# Shaping a nanobody against a DinI family protein

A tryptophan on one helix is the landmark of this site on the target, a DinI family protein. Around it lie hydrophobic side chains, several acidic ones, a loop bearing lysines and an aromatic tail. The binder is a 120-residue nanobody with three binding loops, CDR1 to CDR3.

Target: MKIELAIDRMKKLPDGAIPELESELLKRLSKQFDNCQLTIKRASNDGLSVFGGDKNEVEQILQETWESADEWFY

Starting nanobody: QVQLQESGGGLVQAGGSLRLSCAASGSISSFDILGWYRQAPGKQRELVAHSYSARRTTYADSVKGRFTISRDNAKNTVYLQMNSLKPEDTAVYYCNAEYLLWKSPTENYWGQGTQVTVSS

Predicted starting complex, target first:
Amino acid sequence: MKIELAIDRMKKLPDGAIPELESELLKRLSKQFDNCQLTIKRASNDGLSVFGGDKNEVEQILQETWESADEWFY
Amino acid sequence: QVQLQESGGGLVQAGGSLRLSCAASGSISSFDILGWYRQAPGKQRELVAHSYSARRTTYADSVKGRFTISRDNAKNTVYLQMNSLKPEDTAVYYCNAEYLLWKSPTENYWGQGTQVTVSS
Repeated sequence: MKIELAIDRMKKLPDGAIPELESELLKRLSKQFDNCQLTIKRASNDGLSVFGGDKNEVEQILQETWESADEWFY
Repeated sequence: QVQLQESGGGLVQAGGSLRLSCAASGSISSFDILGWYRQAPGKQRELVAHSYSARRTTYADSVKGRFTISRDNAKNTVYLQMNSLKPEDTAVYYCNAEYLLWKSPTENYWGQGTQVTVSS
């Protein structure tokens, strides 16, 4: 399964947020899906592309990961 | 809609301390940027401190070493501990929250302000 995550470049994310999000999101995705490939980039809008899997399930995991940043982003 | 309510302002002598609190009506997470700003009469509002997480903070040069921002996400509250206060710190202090959301515009909220007066 191949996942591309775009984050709006106008969001002022803290330093180190992208690498830490990538690590945590890949960890959670790997619990439910095999052979996950994740790419995160900054773009003009927030966006999610999923190949070889259910986009809705991936987006729900992403939303839960985003909303629980206290658990993984120090 | 999130509402922010500041408290803890007042009159204090130079060299004294105050602790400001800001209660939020919504949940606070590590991706929320919390801040304190201040505005003295006839001056522009200026940044005092930002909190990006429990451990990631920034301060204006004029307050470094004297002021400490902290947050308690379980209580939806942000604090500003102000030590070694100077007359130059006299201002209205405003709480600010920027909520960074997935697939939604960033939401920005301000409190009503609390007056801090430091007498010489």

All structures and binding outcomes here are computed, not measured. Residues are numbered sequentially along each chain, without an antibody numbering scheme. Each round makes its swaps in the nanobody, starting from the best design so far.

## Round 1: Leu100→Glu + Trp102→Leu

Problem: In CDR3, Leu100 rests against target Leu13 and makes a backbone hydrogen bond to Trp66. Trp102 nestles among target Leu5, Asp46, Gly47, Leu62, Gln63 and Trp66 and hydrogen-bonds to Glu59. How does this variant stack up against the best design so far?

Solution: Far behind in predicted binding, so it is dropped. No reliable pose emerges. Adding charge beside a leucine and shrinking a well-surrounded ring could each disrupt hydrophobic packing.

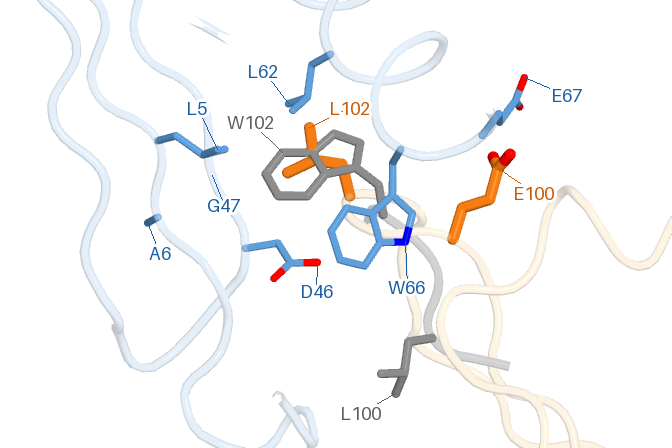
Leu100→Glu + Trp102→Leu near target Leu5, Leu62 and Trp66, with old side chains gray, new ones orange and target residues blue. Each close-up shows one of several predicted models, with close polar atoms joined by dashes; the discussion ignores those that don't recur across predictions.

## Round 2: Leu100→Trp

Problem: Leu100, which contacts target Leu13 and Trp66, now changes alone. Would you keep this swap or drop it?

Solution: Drop it; predicted binding suffers badly. The complex cannot be modelled with confidence. Tryptophan is still hydrophobic but probably too bulky here.

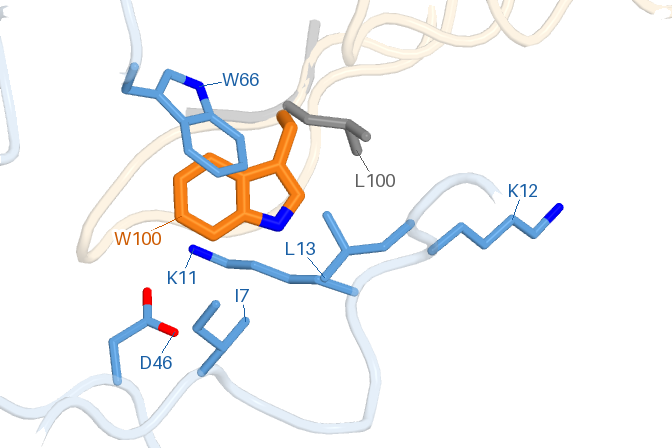
Leu100→Trp with target Lys11, Leu13 and Trp66.

## Round 3: Ile28→Leu

Problem: Ile28 in CDR1 has no consistent contact with the target. Is this swap a gain or a loss?

Solution: Seemingly a wash in the prediction, so Ile28 stays. Leucine only grazes target Asp70, and trading similar side chains at the rim probably changes little.

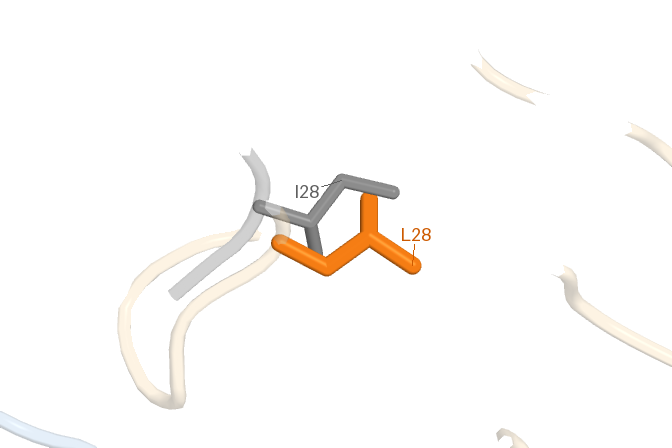
Ile28→Leu, with no target residue close enough to draw.

## Round 4: Trp102→Phe + Ser104→Met

Problem: Trp102 occupies the pocket by target Leu5, Leu62 and Trp66, while Ser104 hydrogen-bonds through its backbone to target Lys11. Better, worse or tie?

Solution: Much worse, as predicted, with no dependable pose, and both swaps are discarded. Phenylalanine may underfill the pocket, and it cannot donate tryptophan's hydrogen bond, but methionine may share the blame.

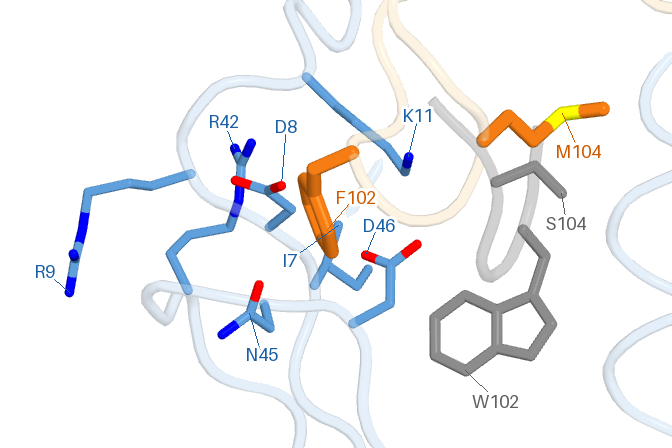
Trp102→Phe + Ser104→Met laid onto the earlier pose, near target Ile7, Lys11 and Asp46.

## Round 5: Tyr52→Arg

Problem: Tyr52 in CDR2 lies against target Pro14. Does arginine make a stronger binder or a weaker one?

Solution: Neither; it is predicted to bind about equally, and Tyr52 stays. Arginine keeps the Pro14 contact and adds a hydrogen bond to the target's Lys12 backbone. That bond may merely repay the cost of ordering a flexible chain.

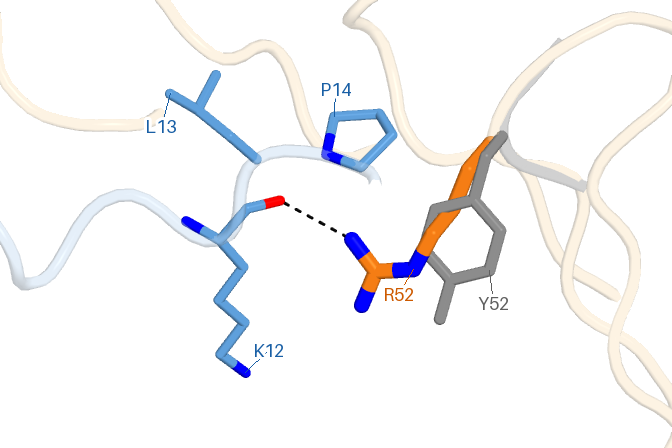
Tyr52→Arg with target Lys12, Leu13 and Pro14.

## Round 6: Arg56→Lys + Thr106→Glu

Problem: Arg56 in CDR2 forms a salt bridge with target Glu20, leans on Phe73 and hydrogen-bonds to the backbones of Asp15 and Tyr74. Thr106 in CDR3 brushes target Lys11. Say we make both swaps: gain, loss or no real change?

Solution: A predicted loss, so neither is kept. Lysine retains the salt bridge and touches target Phe73 and Tyr74, but loses the hydrogen bonds to backbone. Glu106 skims target Met10 and Lys11, and Trp102 loses target Gln63. Arginine's forked tip may matter beyond its charge, though neither swap is isolated.

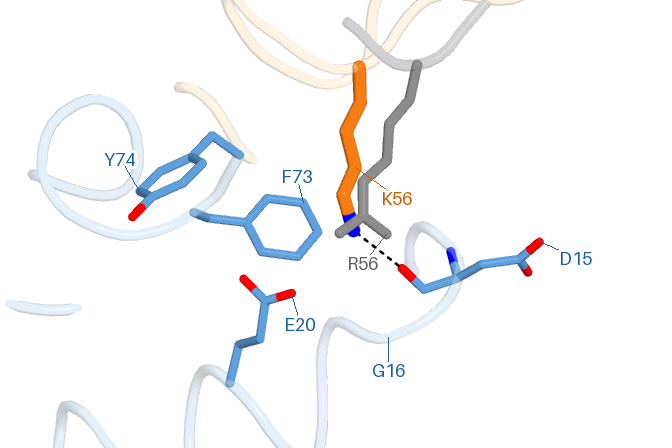
Arg56→Lys with target Asp15, Glu20, Phe73 and Tyr74.

## Round 7: Phe31→His

Problem: Phe31 in CDR1 sits among target Ala17, Trp66, Ala69, Trp72 and Phe73. Where does histidine stand against the best design so far?

Solution: Behind it in predicted binding, so Phe31 stays. The pose becomes uncertain. A smaller, more polar ring probably suits this hydrophobic pocket less well.

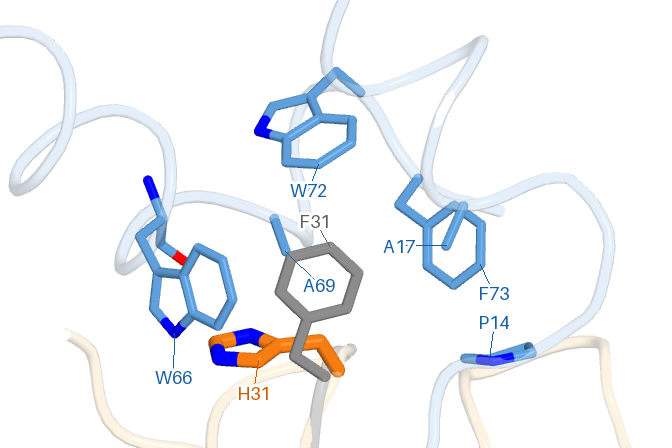
Phe31→His with target Ala17, Trp66, Trp72 and Phe73.

## Round 8: Phe31→Gly

Problem: This swap removes the ring that contacts target Trp66, Trp72 and Phe73. Keep it or drop it?

Solution: Drop it; predicted binding suffers. No trustworthy pose is found. Glycine presumably leaves the pocket empty and may loosen the loop.

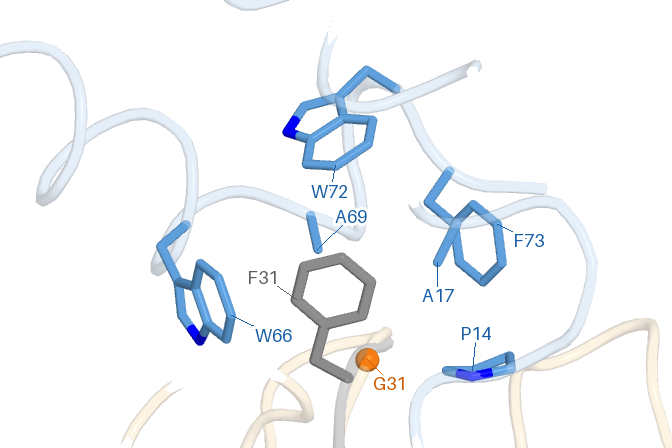
Phe31→Gly laid onto the earlier pose, with target Trp66, Trp72 and Phe73.

## Round 9: Lys103→Gly

Problem: Lys103 in CDR3 makes a backbone hydrogen bond to target Asp46 and a salt bridge with Glu59, and lies near the target's positive Lys55. Is glycine a gain or a loss?

Solution: A predicted gain, and this becomes the best design so far. The Asp46 bond survives, and Trp102 gains a backbone hydrogen bond to target Gln63. Shedding the repulsion, or freeing the loop to settle, apparently outweighs the lost salt bridge.

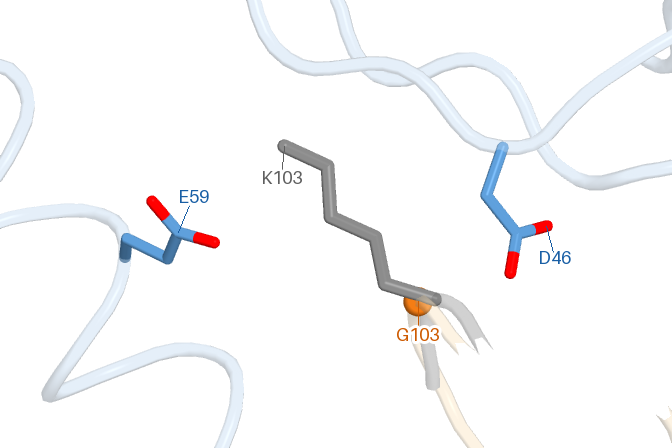
Lys103→Gly with target Asp46 and Glu59.

## Round 10: Phe31→Tyr + Tyr52→Leu

Problem: Phe31 fills the pocket by target Trp66, Trp72 and Phe73, and Tyr52 covers target Pro14. Better, worse or tie?

Solution: Far worse in the prediction, so both are set aside. Tyr31 keeps the same neighbours, Leu52 scarcely reaches target Pro14, and Leu100 loses target Leu13. A hydroxyl in a hydrophobic pocket could be costly, but this round alone cannot separate the swaps.

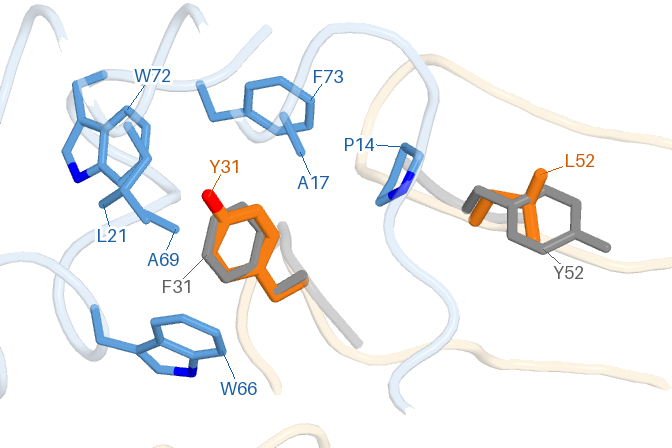
Phe31→Tyr + Tyr52→Leu with target Pro14, Ala17, Leu21 and Trp72.

## Round 11: Tyr52→Leu

Problem: Now only Tyr52, the partner of target Pro14, changes. A stronger binder or a weaker one?

Solution: Neither; predicted binding is about level, and Tyr52 stays. Leucine also rests on Pro14. This points to Tyr31, alone or in combination, as the trouble in round 10.

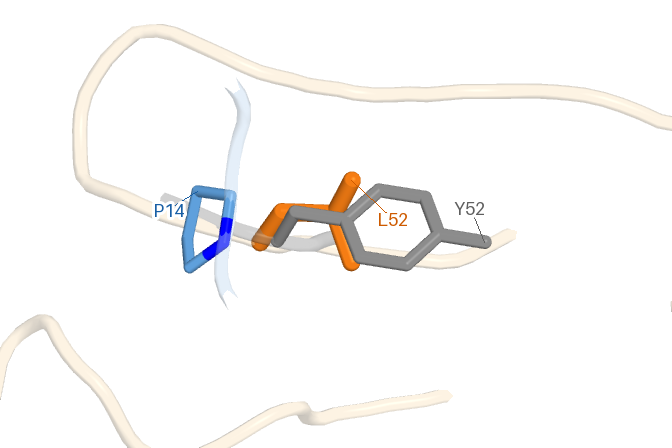
Tyr52→Leu with target Pro14.

## Round 12: Ser30→Gly + Ala54→Glu

Problem: Ser30 in CDR1 touches target Ala69 and Phe73 and hydrogen-bonds to Asp70 and the Phe73 backbone. Ala54 in CDR2 makes no lasting contact. With both swapped, is there a gain, a loss or no real change?

Solution: A predicted gain, and both are carried forward. Gly30 keeps only a backbone hydrogen bond to target Asp70, Glu54 grazes target Tyr74, and Trp102 loses its backbone bond to target Gln63. These contacts do not explain the improvement, and neither swap can take sole credit.

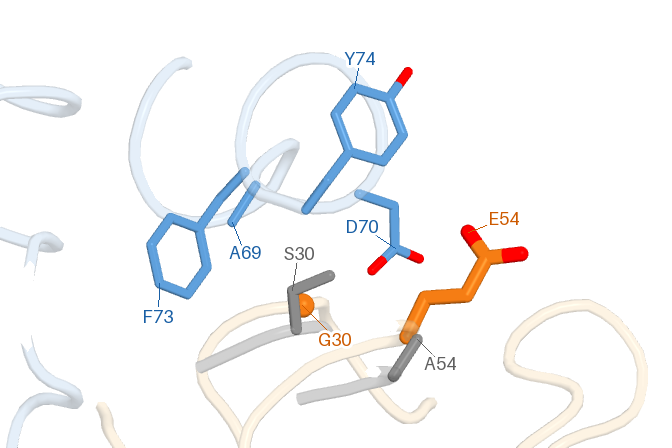
Ser30→Gly + Ala54→Glu with target Ala69, Asp70, Phe73 and Tyr74.

## Round 13: Asp32→Val + Ser104→Glu

Problem: Asp32 in CDR1 has no stable target contact, and Ser104 bonds through its backbone to target Lys11. How does this variant compare with the best design so far?

Solution: It is predicted to be ahead, and takes its place. Val32 also lacks steady contact, and Glu104 keeps the Lys11 bond. Ser29 gains backbone-to-backbone hydrogen bonds with target Ala69 and Asp70, plus another bond to Asp70, while Ile33 loses target Lys12. The benefit may come indirectly, through a reseated CDR1, from either swap or both.

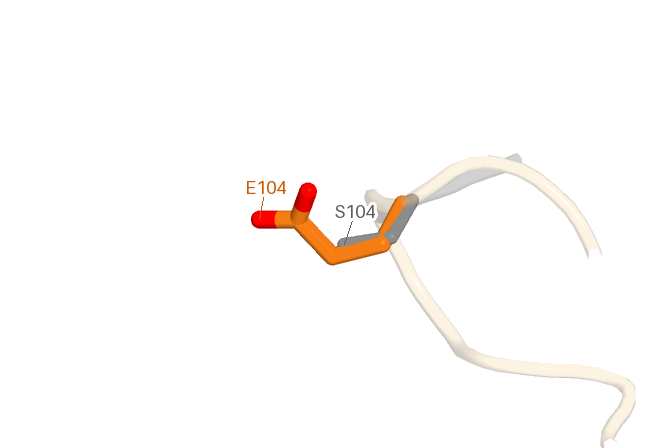
Ser104→Glu, with no target residue close enough to draw.

## Round 14: Arg56→Tyr + Gly103→Asn

Problem: Arg56 pairs with target Glu20, bonds to the Asp15 backbone and lies against Phe73 and Tyr74. Gly103 makes a backbone bond to target Asp46. Keep these swaps or drop them?

Solution: Drop them; predicted binding falls. Tyr56 only brushes target Asp15 and Tyr74, while Asn103 keeps the Asp46 bond and adds packing there. Ser29 loses its hydrogen bonds, though Gly30 gains one to target Asp70. The missing salt bridge is a plausible but unproven cause.

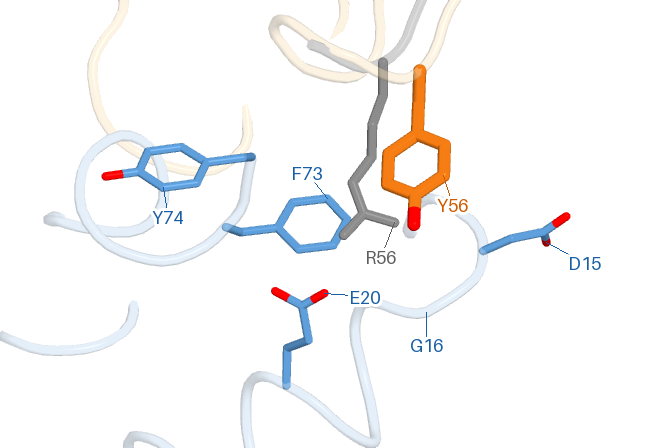
Arg56→Tyr with target Asp15, Glu20, Phe73 and Tyr74.

## Round 15: Tyr52→Phe + Arg56→Trp

Problem: Tyr52 contacts target Pro14, and Arg56 links target Asp15, Glu20, Phe73 and Tyr74. Is this pair a gain or a loss?

Solution: A predicted loss, so it is discarded. Phe52 still meets target Pro14. Trp56 lies against target Pro14, Gly16 and Phe73 without arginine's polar bonds. Glu98 gains a salt bridge and Ile33 a contact with target Lys12, but Ser29 and Gly30 lose backbone bonds. Given the earlier tolerance at position 52, Trp56 is the likelier cause.

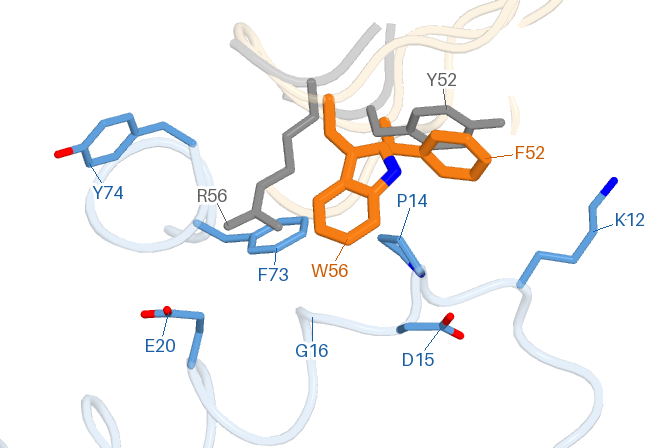
Tyr52→Phe + Arg56→Trp with target Pro14, Gly16, Glu20 and Phe73.

## Round 16: Ser29→Met

Problem: Ser29 in CDR1 pairs its backbone with those of target Ala69 and Asp70 and makes a further hydrogen bond to Asp70. Better, worse or tie?

Solution: Worse in the prediction, so Ser29 stays. Methionine simply rests on target Asp70. Gly30 trades its bond to target Glu67 for one to Asp70, and Phe31 loses target Leu13 and Pro14. A longer side chain without a hydroxyl seems to shift the loop.

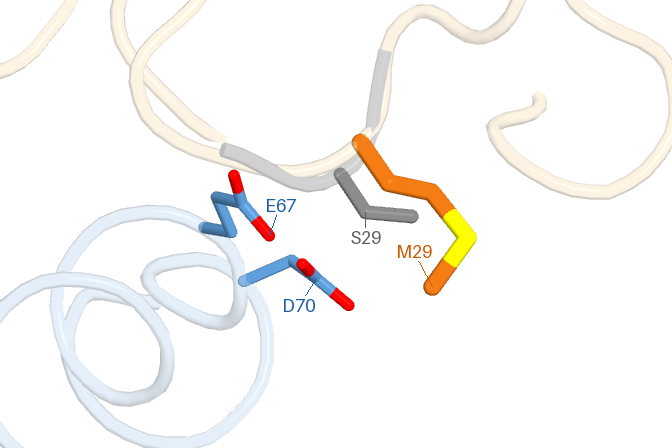
Ser29→Met with target Glu67 and Asp70.

## Round 17: Ser53→Arg + Gly103→Val

Problem: Ser53 in CDR2 fits against target Phe73 and Tyr74 and hydrogen-bonds to the Tyr74 backbone. Gly103 bonds to target Asp46. Is this variant a stronger binder or a weaker one?

Solution: It is predicted to be much weaker and is dropped. No convincing pose appears. Arginine may crowd the target's tail, or branched valine may strain CDR3.

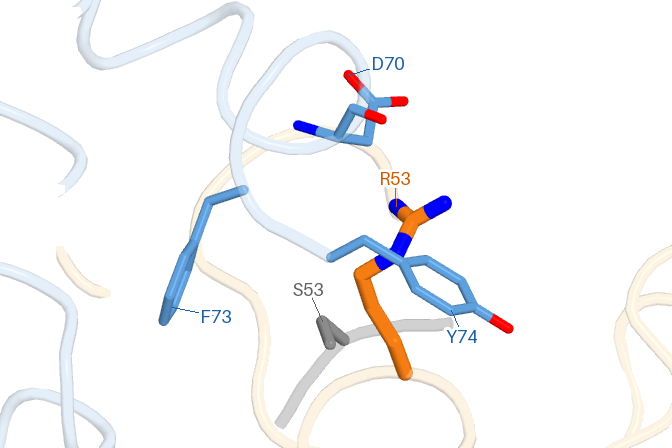
Ser53→Arg with target Asp70, Phe73 and Tyr74.

## Round 18: Phe31→Arg

Problem: Phe31 now contacts target Leu13, Pro14, Ala17, Trp66, Ala69, Trp72 and Phe73. Say we put arginine there: gain, loss or no real change?

Solution: A large predicted loss, so Phe31 stays. Arginine retains only target Leu13, Trp66 and Ala69, and Ser29 loses its hydrogen bonds. New contacts from Gly30 to target Asp70, and from Ile33 and Glu98 to target Lys12, do not compensate. The pocket probably disfavors charge and needs a nonpolar ring.

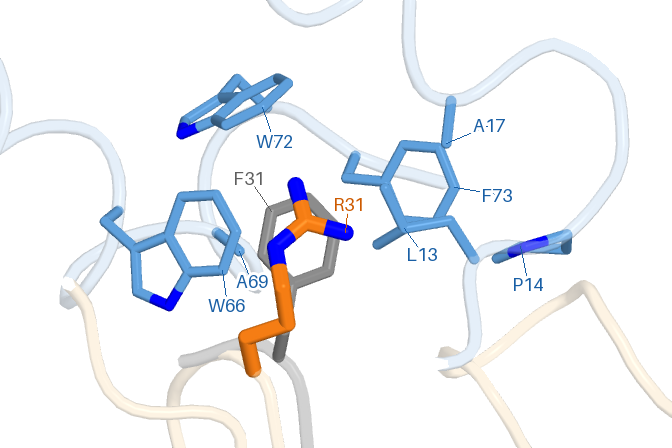
Phe31→Arg with target Leu13, Trp66, Ala69, Trp72 and Phe73.

## What this target wants

The best design overall comes from round 13 and carries Ser30→Gly + Asp32→Val + Ala54→Glu + Lys103→Gly + Ser104→Glu. Its interface is modelled confidently, and its predicted binding is far better than at the start.

Final nanobody: QVQLQESGGGLVQAGGSLRLSCAASGSISGFVILGWYRQAPGKQRELVAHSYSERRTTYADSVKGRFTISRDNAKNTVYLQMNSLKPEDTAVYYCNAEYLLWGEPTENYWGQGTQVTVSS

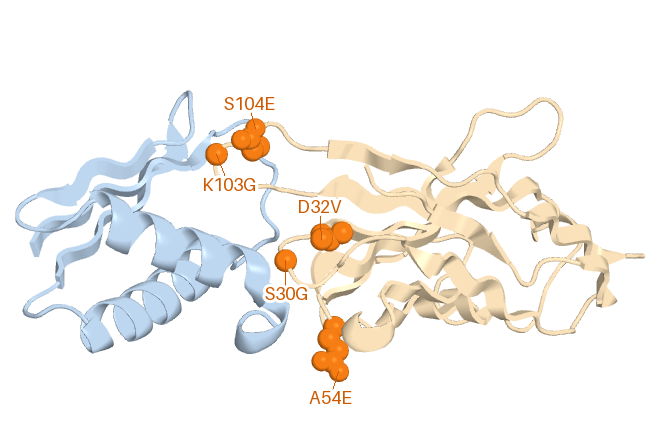
The final complex, with the target pale blue, the nanobody pale orange and changed side chains as orange spheres.

The predictions favor hydrophobic anchors around target Trp66. Nanobody Phe31 fills the pocket lined by target Trp72 and Phe73, where histidine, glycine, arginine and probably tyrosine do worse. Leu100 suits the space by target Leu13, where tryptophan seems too large. Trp102 reaches target Leu5, Ile7 and Leu62 and appears to need its large ring, although it is only ever replaced alongside another swap.

Around these anchors, the predictions favor Arg56 for both its salt bridge to target Glu20 and its hydrogen bonding, again on the evidence of paired swaps. They also favor small residues at close approaches: Ser29 and Gly30 by target Glu67 to Asp70, Ser53 by the aromatic tail, and Gly103 by target Asp46. Backbone bonds from Leu101 and Glu104 hold CDR3 to target Lys11. Position 52 accepts tyrosine, arginine or leucine against target Pro14.

The models argue against polarity in the hydrophobic pockets, extra bulk at close approaches, and lysine at position 103 near target Lys55.